Mutating a minibinder against a Rugamonas polyketide cyclase family protein

The starting design is a helical minibinder of 72 residues that rests its second and fourth helices against its target, a Rugamonas protein of the polyketide cyclase / dehydrase and lipid transport family. All structures and binding outcomes described here are computed predictions, not measurements.

The target sequence, which may be one domain of the protein: MSKISVSIQLAASADRVWQMVGGFNGMPDWCRSIRNSTLHEGGRVRRLEASDGAIIVERLESFSEQERRYSYSIVASPLPVTNYQATVQVGPGEAGCLVEWSSTFYAAAEDEERIGAALRQIYQGGLDDLKRALGA

The starting binder: DELEEAFAHLSYSQILAVMFLARFNPEEISSRFLRALYRAIEENAPEWSPEEEEVVENNFDILERIYERANQ

Backbone model:
């Protein structure tokens, strides 16, 4: 089982950051690599369109406003993985909050390193974009 | 041809892996590669969900655009 985690420390309050990052349909508002998101199945599924035209369809698995956390899985994605589950969480930080984007999944052994590197870049790029959107 | 035969029996996840790897090695995207991949997609698509088919077809279009830009 592969595990990926990236995080970013932000000076803004956890509540302000959660208002930006915590909406399952809100990725286009902060993540520059996602140009569109639509909700389906009563809000449990998001269909993302990436800036390069890729389509990613994801299902919301858990959501906690109190813990400022949500998790999701893949319905369909270009990523050649199985049992993918990811979590976005806003937690305490020294001068504001800490945002973590993490996942677990299985991949073929020959692909694991490239997939892990691609996901780290996607997550880090998204968290960098979030910082910029909040007034960097 | 040999590439078409190699792709002929790929599963959905193997097709995703082939397409994923091609994005890291764009020099390997040729007209033969795209034709072989298209035939594998066409042969397997009836077994896929609408979401799976949409994801694969859009990713194929991305590979075609990469090929076209490289051959301008």
């Amino acid at each position: 089982m592969s595990k990926i985690s990236v995080s970013i420390q932000l000076a803004a309050s956890a509540d302000r950051v959660w208002q930006m990052v915590g909406g399952f349909n809100g990725m286009p508002d902060w993540c520059r690599s996602i140009r569109n998101s639509t909700l389906h199945e009563g809000g449990r599924v998001r269909r993302l369109e990436a800036s390069d035209g890729a389509i990613i369809v994801e299902r919301l698995e858990s959501f906690s406003e109190q813990e400022r956390r949500y998790s999701y899985s893949i319905v369909a994605s270009p990523l050649p993985v199985t049992n993918y589950q990811a979590t976005v969480q806003v937690g305490p930080g020294e001068a504001g909050c800490l945002v973590e984007w993490s996942s677990t999944f299985y991949a073929a052994a020959e692909d694991e390193e490239r997939i892990g590197a691609a996901l780290r870049q996607i997550y880090q790029g998204g968290l960098d974009d979030l910082k910029r959107a909040l007034g960097a | 041809d040999e590439l078409e035969e190699a792709f002929a029996h790929l599963s959905y996840s193997q097709i995703l892996a082939v397409m994923f790897l091609a994005r890291f090695n764009p020099e390997e995207i040729s007209s033969r590669f795209l034709r072989a991949l298209y035939r594998a997609i066409e042969e397997n698509a009836p077994e896929w969900s609408p979401e799976e088919e949409e994801v694969v077809e859009n990713n194929f279009d991305i590979l075609e655009r990469i090929y076209e830009r490289a051959n301008q």

On the binder's second helix, Leu16, Ala17 and Phe20 cover a target loop made of Pro78, Leu79 and Pro80. Binder Phe20, Leu21 and Phe24 lean on Arg114 in a target helix, and binder Arg23 forms a salt bridge with target Asp52. The fourth helix crosses the target's strands and loops, with binder Glu51 against target Val57 and Val75, and binder Glu54 paired with target Arg47.

Every mutation is made in the binder and compared with the working design, meaning the best one so far.

Is L16A a neutral change as far as binding goes? Prediction: No, it is highly detrimental. Binder Leu16 lies against target Pro78 and Pro80, whose rings offer a nonpolar surface. Alanine leaves only a methyl group to cover them, which may be why this design cannot be placed reliably on the target. Leucine stays.

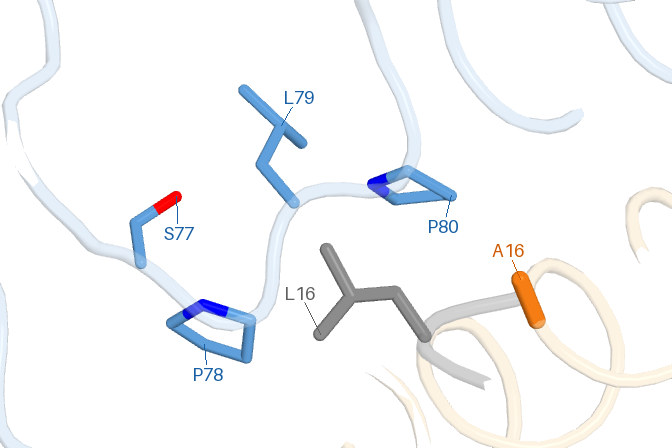
L16A beside target Ser77, Pro78, Leu79 and Pro80, with the old side chain gray, the new one orange and target residues blue. In every panel, a dashed line is a polar contact in that particular model; some don't hold up in repeat predictions, and the text doesn't count them.

Can I order R23F without worrying about losing binding? Prediction: No, binding likely drops sharply. Phenylalanine has no charge with which to replace the salt bridge from binder Arg23 to target Asp52, and no dependable arrangement of the complex emerges. The acidic loop residue seems to need its positive partner, so the arginine is kept.

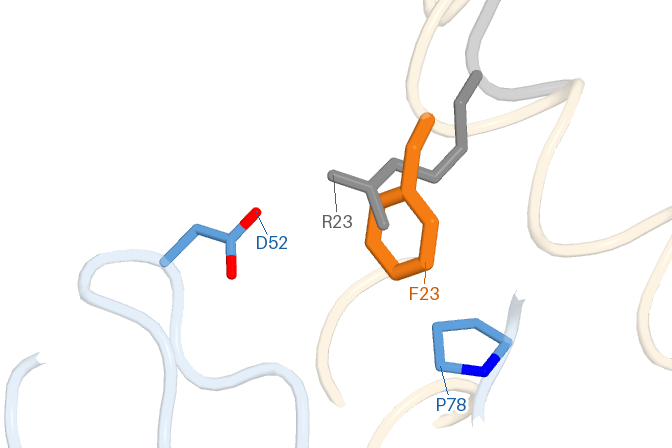
R23F with target Asp52 and Pro78.

Does E54L disrupt the binder's association with the target? Prediction: Yes, association is weakened. Binder Glu54 pairs with target Arg47 and rests on target Ile55, whereas leucine finds no lasting contact. Binder Phe24 also slips off target Arg114, and binder Glu51 off target Val75. A greasier side chain apparently cannot repay the lost charge pair, and the mutation is dropped.

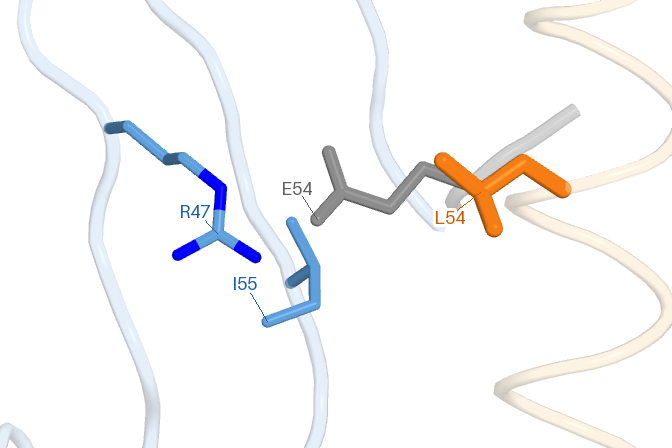
E54L with target Arg47 and Ile55.

Relative to the working design, is Y12K/R23G a tighter or a looser binder? Prediction: Much looser. Binder Tyr12, on the second helix, only grazes target Ala76 and Ser77, while binder Arg23 holds the salt bridge to target Asp52. With both replaced, the binder's position is uncertain. Glycine removes the bridge and tends to destabilize helices, but the lysine may share the blame. Neither is kept.

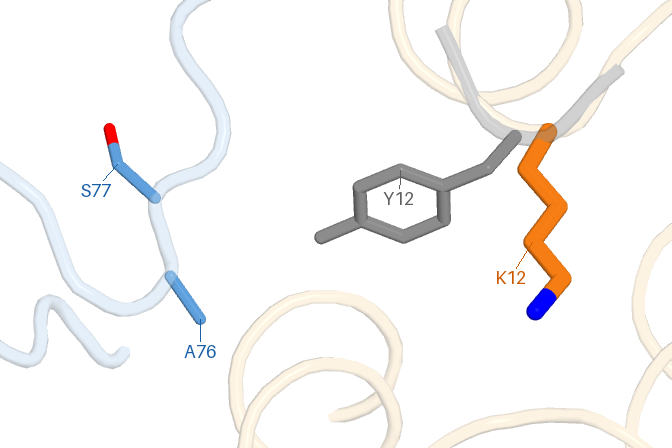
Y12K laid onto the earlier design's pose, with target Ala76 and Ser77.

If L16F went into the binder, would the complex be more or less stable? Prediction: Far less stable. Leucine's fit against target Pro78 and Pro80 gives way to a poorly defined complex. Since both the smaller alanine and the larger phenylalanine fare badly, this spot probably selects for shape as well as nonpolar character. The working design is unchanged.

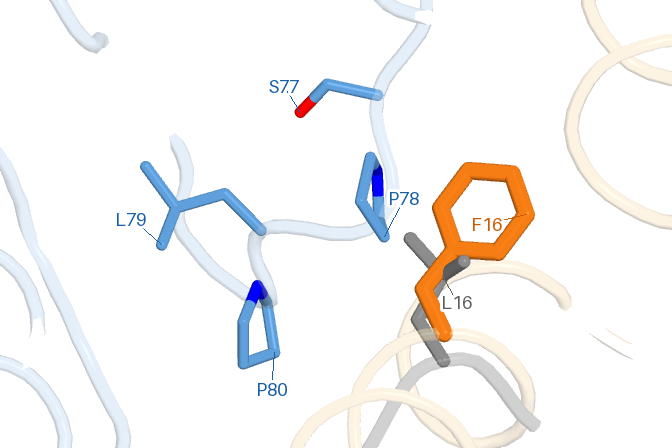
L16F with target Ser77, Pro78, Leu79 and Pro80.

Is F20Y neutral for binding? Prediction: No, it does a great deal of harm. Binder Phe20 sits between the target's loop, at Leu79 and Pro80, and its helix, at Arg114 and Ile115. Tyrosine adds just a hydroxyl, yet the design no longer docks convincingly. Burying a polar group without a partner is costly, and that or simple crowding could be responsible. Phenylalanine remains.

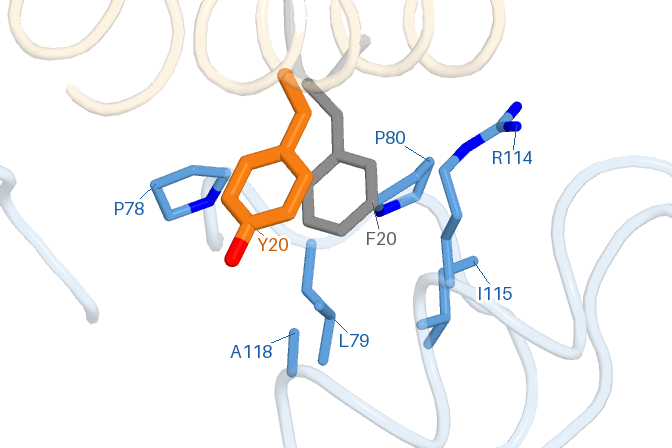
F20Y laid onto the earlier design's pose, among target Pro78, Leu79, Pro80, Arg114, Ile115 and Ala118.

Can I order E54Y and count on keeping binding? Prediction: No, binding likely drops. Tyrosine merely brushes target Arg47 and Ile55, with no salt bridge. Elsewhere, binder Phe24 moves from target Arg114 to Ala118 and Ile122, binder Phe20 loses target Ile115, and binder Glu51 loses target Val57. Both uncharged replacements do worse, suggesting that the negative charge matters, and the glutamate is retained.

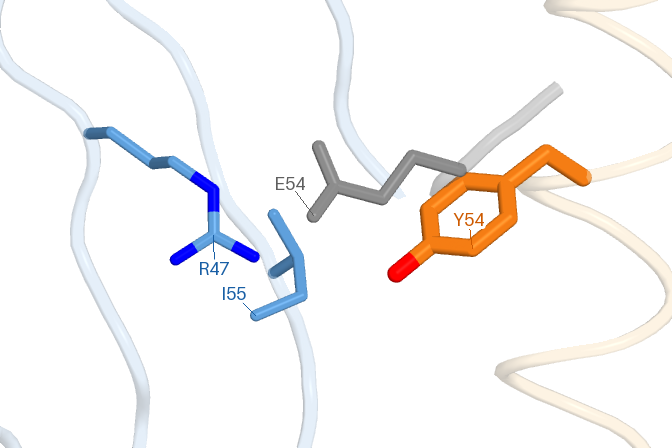
E54Y with target Arg47 and Ile55.

Does L21A disrupt association with the target? Prediction: No, association is strongly promoted. Binder Leu21 presses against target Arg114, while alanine hardly reaches it, and binder Glu54 also loses its packing with target Ile55. These contacts do not explain the gain, though leucine may be a poor match for such a charged patch. L21A enters the working design.

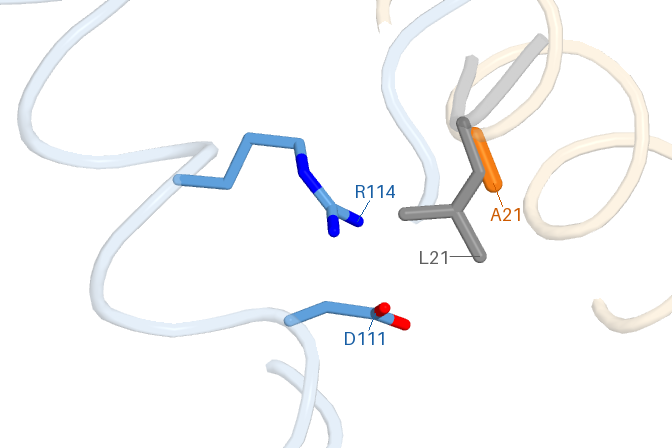
L21A with target Asp111 and Arg114.

Compared with this new working design, does L3I bind more tightly or more loosely? Prediction: Neither, the expected affinity is about the same. Position 3 lies on the binder's first helix, where neither leucine nor its isomer isoleucine keeps up any contact with the target. The swap is not carried forward.

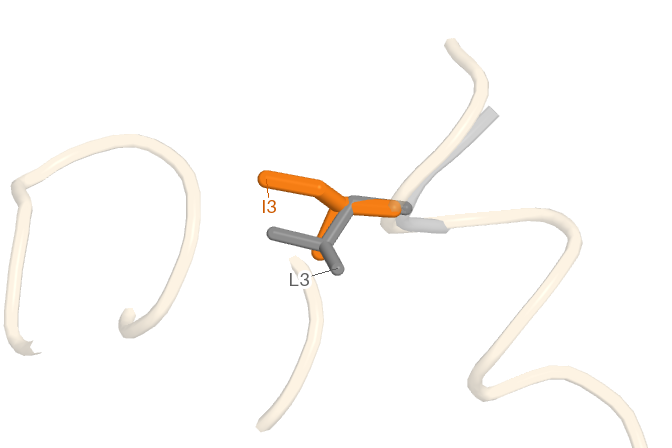
L3I, with no target residue near enough to draw.

Would N58S make the complex more or less stable? Prediction: About equally stable. In the working design, Asn58 on the fourth helix hydrogen bonds to the backbone of target Gly53 and lies against target Ile55. Serine keeps that packing and bonds to the backbone of target Ile55 instead. Binder Glu54 regains target Ile55 and binder Ile62 meets target Asp52. It looks like an even trade between small polar residues, and asparagine stays.

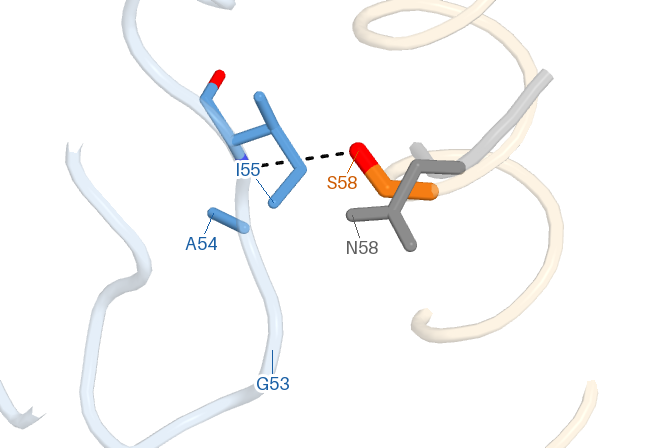
N58S with target Gly53, Ala54 and Ile55.

Is Y12F/L16A a neutral change for binding? Prediction: No, it is very detrimental. Binder position 12 stays marginal, skimming target Ser77 where it had skimmed Ala76 too. At position 16, alanine still meets target Pro80 but loses Pro78. L16A alone was damaging in the starting design, so it is the likelier culprit. Both mutations are discarded.

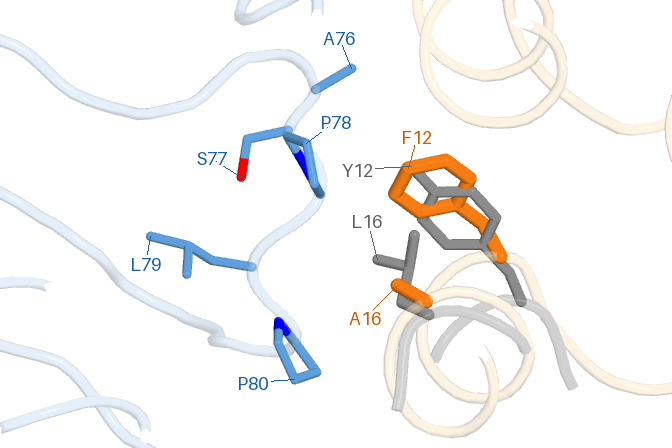
Y12F/L16A with target residues Ala76 through Pro80.

Can I order R23Y/E51D without putting binding at risk? Prediction: No, binding likely falls steeply. Tyrosine cannot form the salt bridge to target Asp52. Binder Glu51 sits on target Val75 near the like charge of target Glu41, and aspartate shortens its reach while staying negative. The complex is too uncertain to interpret, although the result fits the other designs lacking binder Arg23. The pair is set aside.

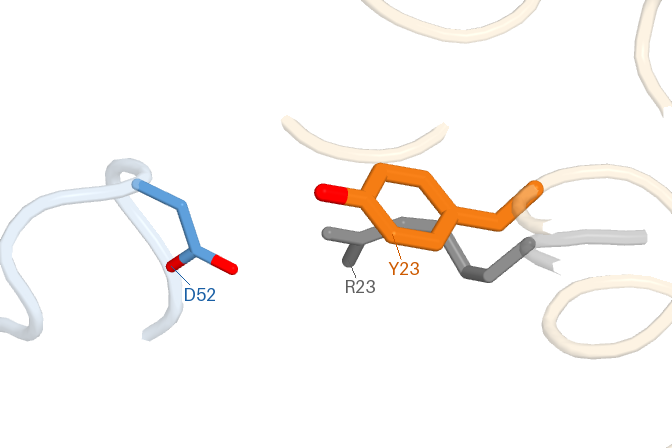
R23Y laid onto the earlier design's pose, with target Asp52.

Does E51F disrupt the binder's hold on the target? Prediction: Yes, severely. Phenylalanine removes the negative charge near target Glu41 and exchanges contact with target Val75 for His40 and Val57. That sounds reasonable for a partly nonpolar surface, and the contacts do not readily explain so large a loss. The mutation is not adopted.

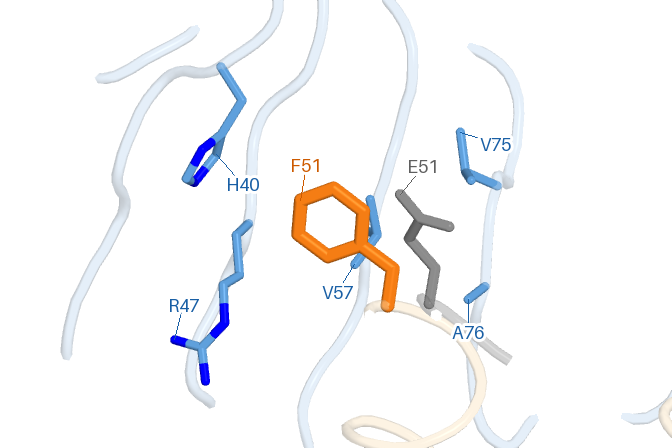
E51F with target His40, Arg47, Val57, Val75 and Ala76.

Is N59G/R65H a tighter or a looser binder than the working design? Prediction: Far looser. On the fourth helix, binder Asn59 lightly touches target Pro78 and binder Arg65 hydrogen bonds to the backbone of target Asp52. The mutated binder finds no clear seat. Glycine may loosen the helix and histidine may be too short for the bond, but their effects cannot be separated. Both are left behind.

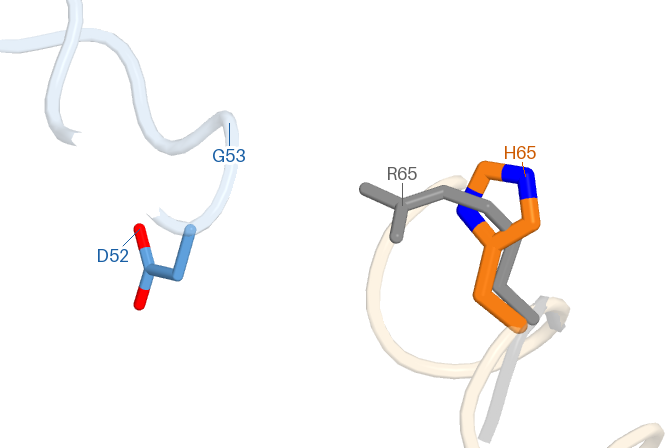
R65H laid onto the earlier design's pose, with target Asp52 and Gly53.

If L16G/R65V went in, would the complex gain or lose stability? Prediction: It would lose a great deal. Glycine strips away the side chain covering target Pro78 and Pro80, and valine's side chain cannot hydrogen bond to the backbone of target Asp52. No trustworthy placement results. Earlier designs cast suspicion on position 16 without clearing position 65, and neither mutation is kept.

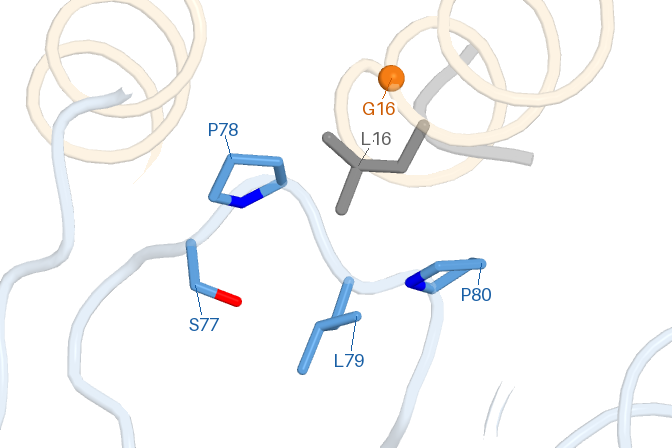
L16G laid onto the earlier design's pose, with target Ser77, Pro78, Leu79 and Pro80.

Is A21R/F24M neutral as far as binding goes? Prediction: No, it is beneficial. Where alanine scarcely met target Arg114, binder Arg21 forms salt bridges with Glu110 and Asp111 on the target's helix, despite coming close to the positive Arg114. Binder Met24 touches that arginine more lightly than phenylalanine did. The new charge pairs are a plausible source of the gain, though neither mutation is tested alone. Both join the working design.

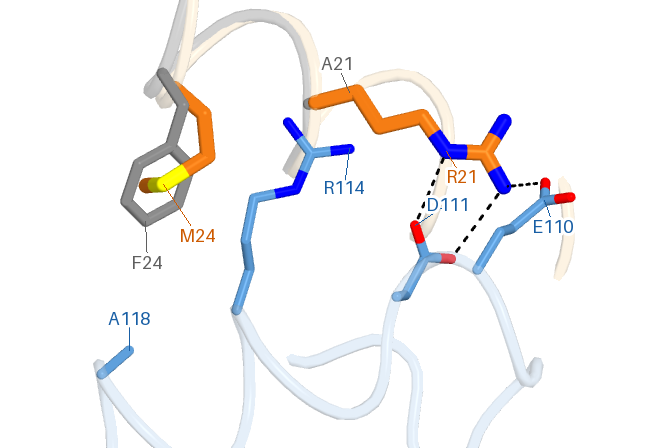
A21R/F24M with target Glu110, Asp111, Arg114 and Ala118.

Can I order E51W without fear of losing binding? Prediction: Yes, binding should improve. Glutamate rested on target Val75 with its charge close to target Glu41. Tryptophan spreads across target His40, Val45, Arg47, Val57 and Val75, and hydrogen bonds to that same Glu41. Its broader ring and hydrogen bond donor may be what phenylalanine lacked, although E51F was made in an earlier working design. E51W is carried forward.

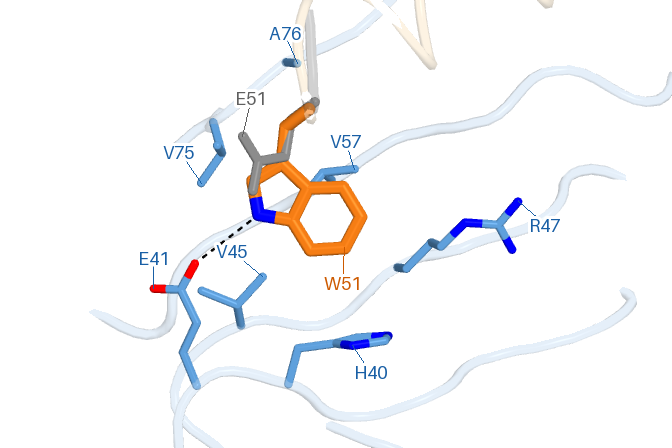
E51W with target His40, Glu41, Val45, Arg47, Val57, Val75 and Ala76.

Does S13L disrupt association with the target? Prediction: Yes, association is badly disrupted. Binder Ser13, on the second helix, makes only glancing contact with target Pro80, yet with leucine there the binding arrangement becomes unclear. So faint a contact does not account for the loss, though there may be little room for a larger residue. Serine stays.

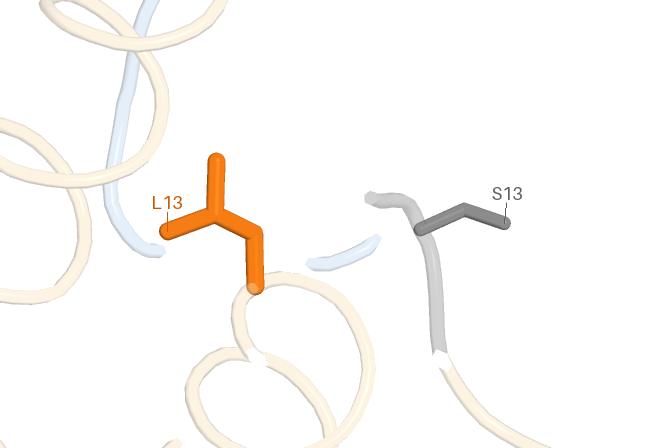
S13L laid onto the earlier design's pose, with no target residue near enough to draw.

The best design overall is L21R/F24M/E51W relative to the start. It is predicted to bind far better than the starting design, with a confidently modelled interface.

Its sequence: DELEEAFAHLSYSQILAVMFRARMNPEEISSRFLRALYRAIEENAPEWSPWEEEVVENNFDILERIYERANQ

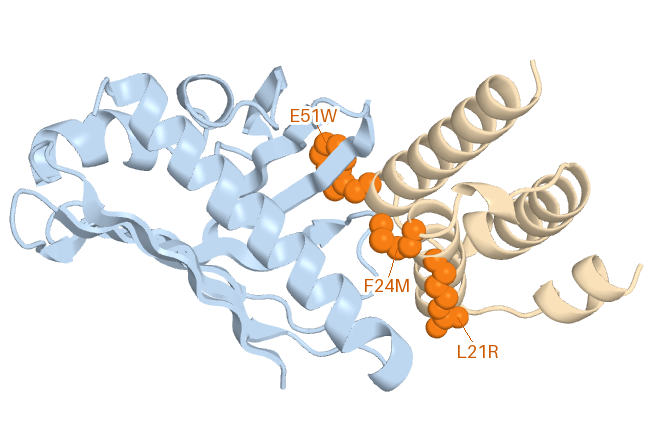
The final complex, with the target pale blue, the binder pale orange and the side chains that differ from the start as orange spheres.

What does this target want from a binder? On the second helix, the predictions favor closely fitted nonpolar side chains over the target's Pro78 to Pro80 loop, particularly binder Leu16 and Phe20. Beside them they favor positive charges, with binder Arg23 facing target Asp52 and binder Arg21, accompanied by Met24, facing target Glu110 and Asp111. Alanine also does much better than leucine at binder position 21.

On the fourth helix, they favor tryptophan at 51 to cover the target's strands and glutamate at 54 to pair with target Arg47. Position 58 accepts either asparagine or serine, each bonding to the target's backbone. Binder Ala17, Val55, Asn59 and Ile62 add packing in the final model, but none is varied alone.

The predictions argue against shrinking or enlarging binder Leu16, adding a hydroxyl at 20, removing the charge at 23 or 54, and placing leucine at 13 or phenylalanine at 51. Designs that put glycine in an interface helix or replace binder Arg65 also fare poorly, though those mutations only ever appear in pairs.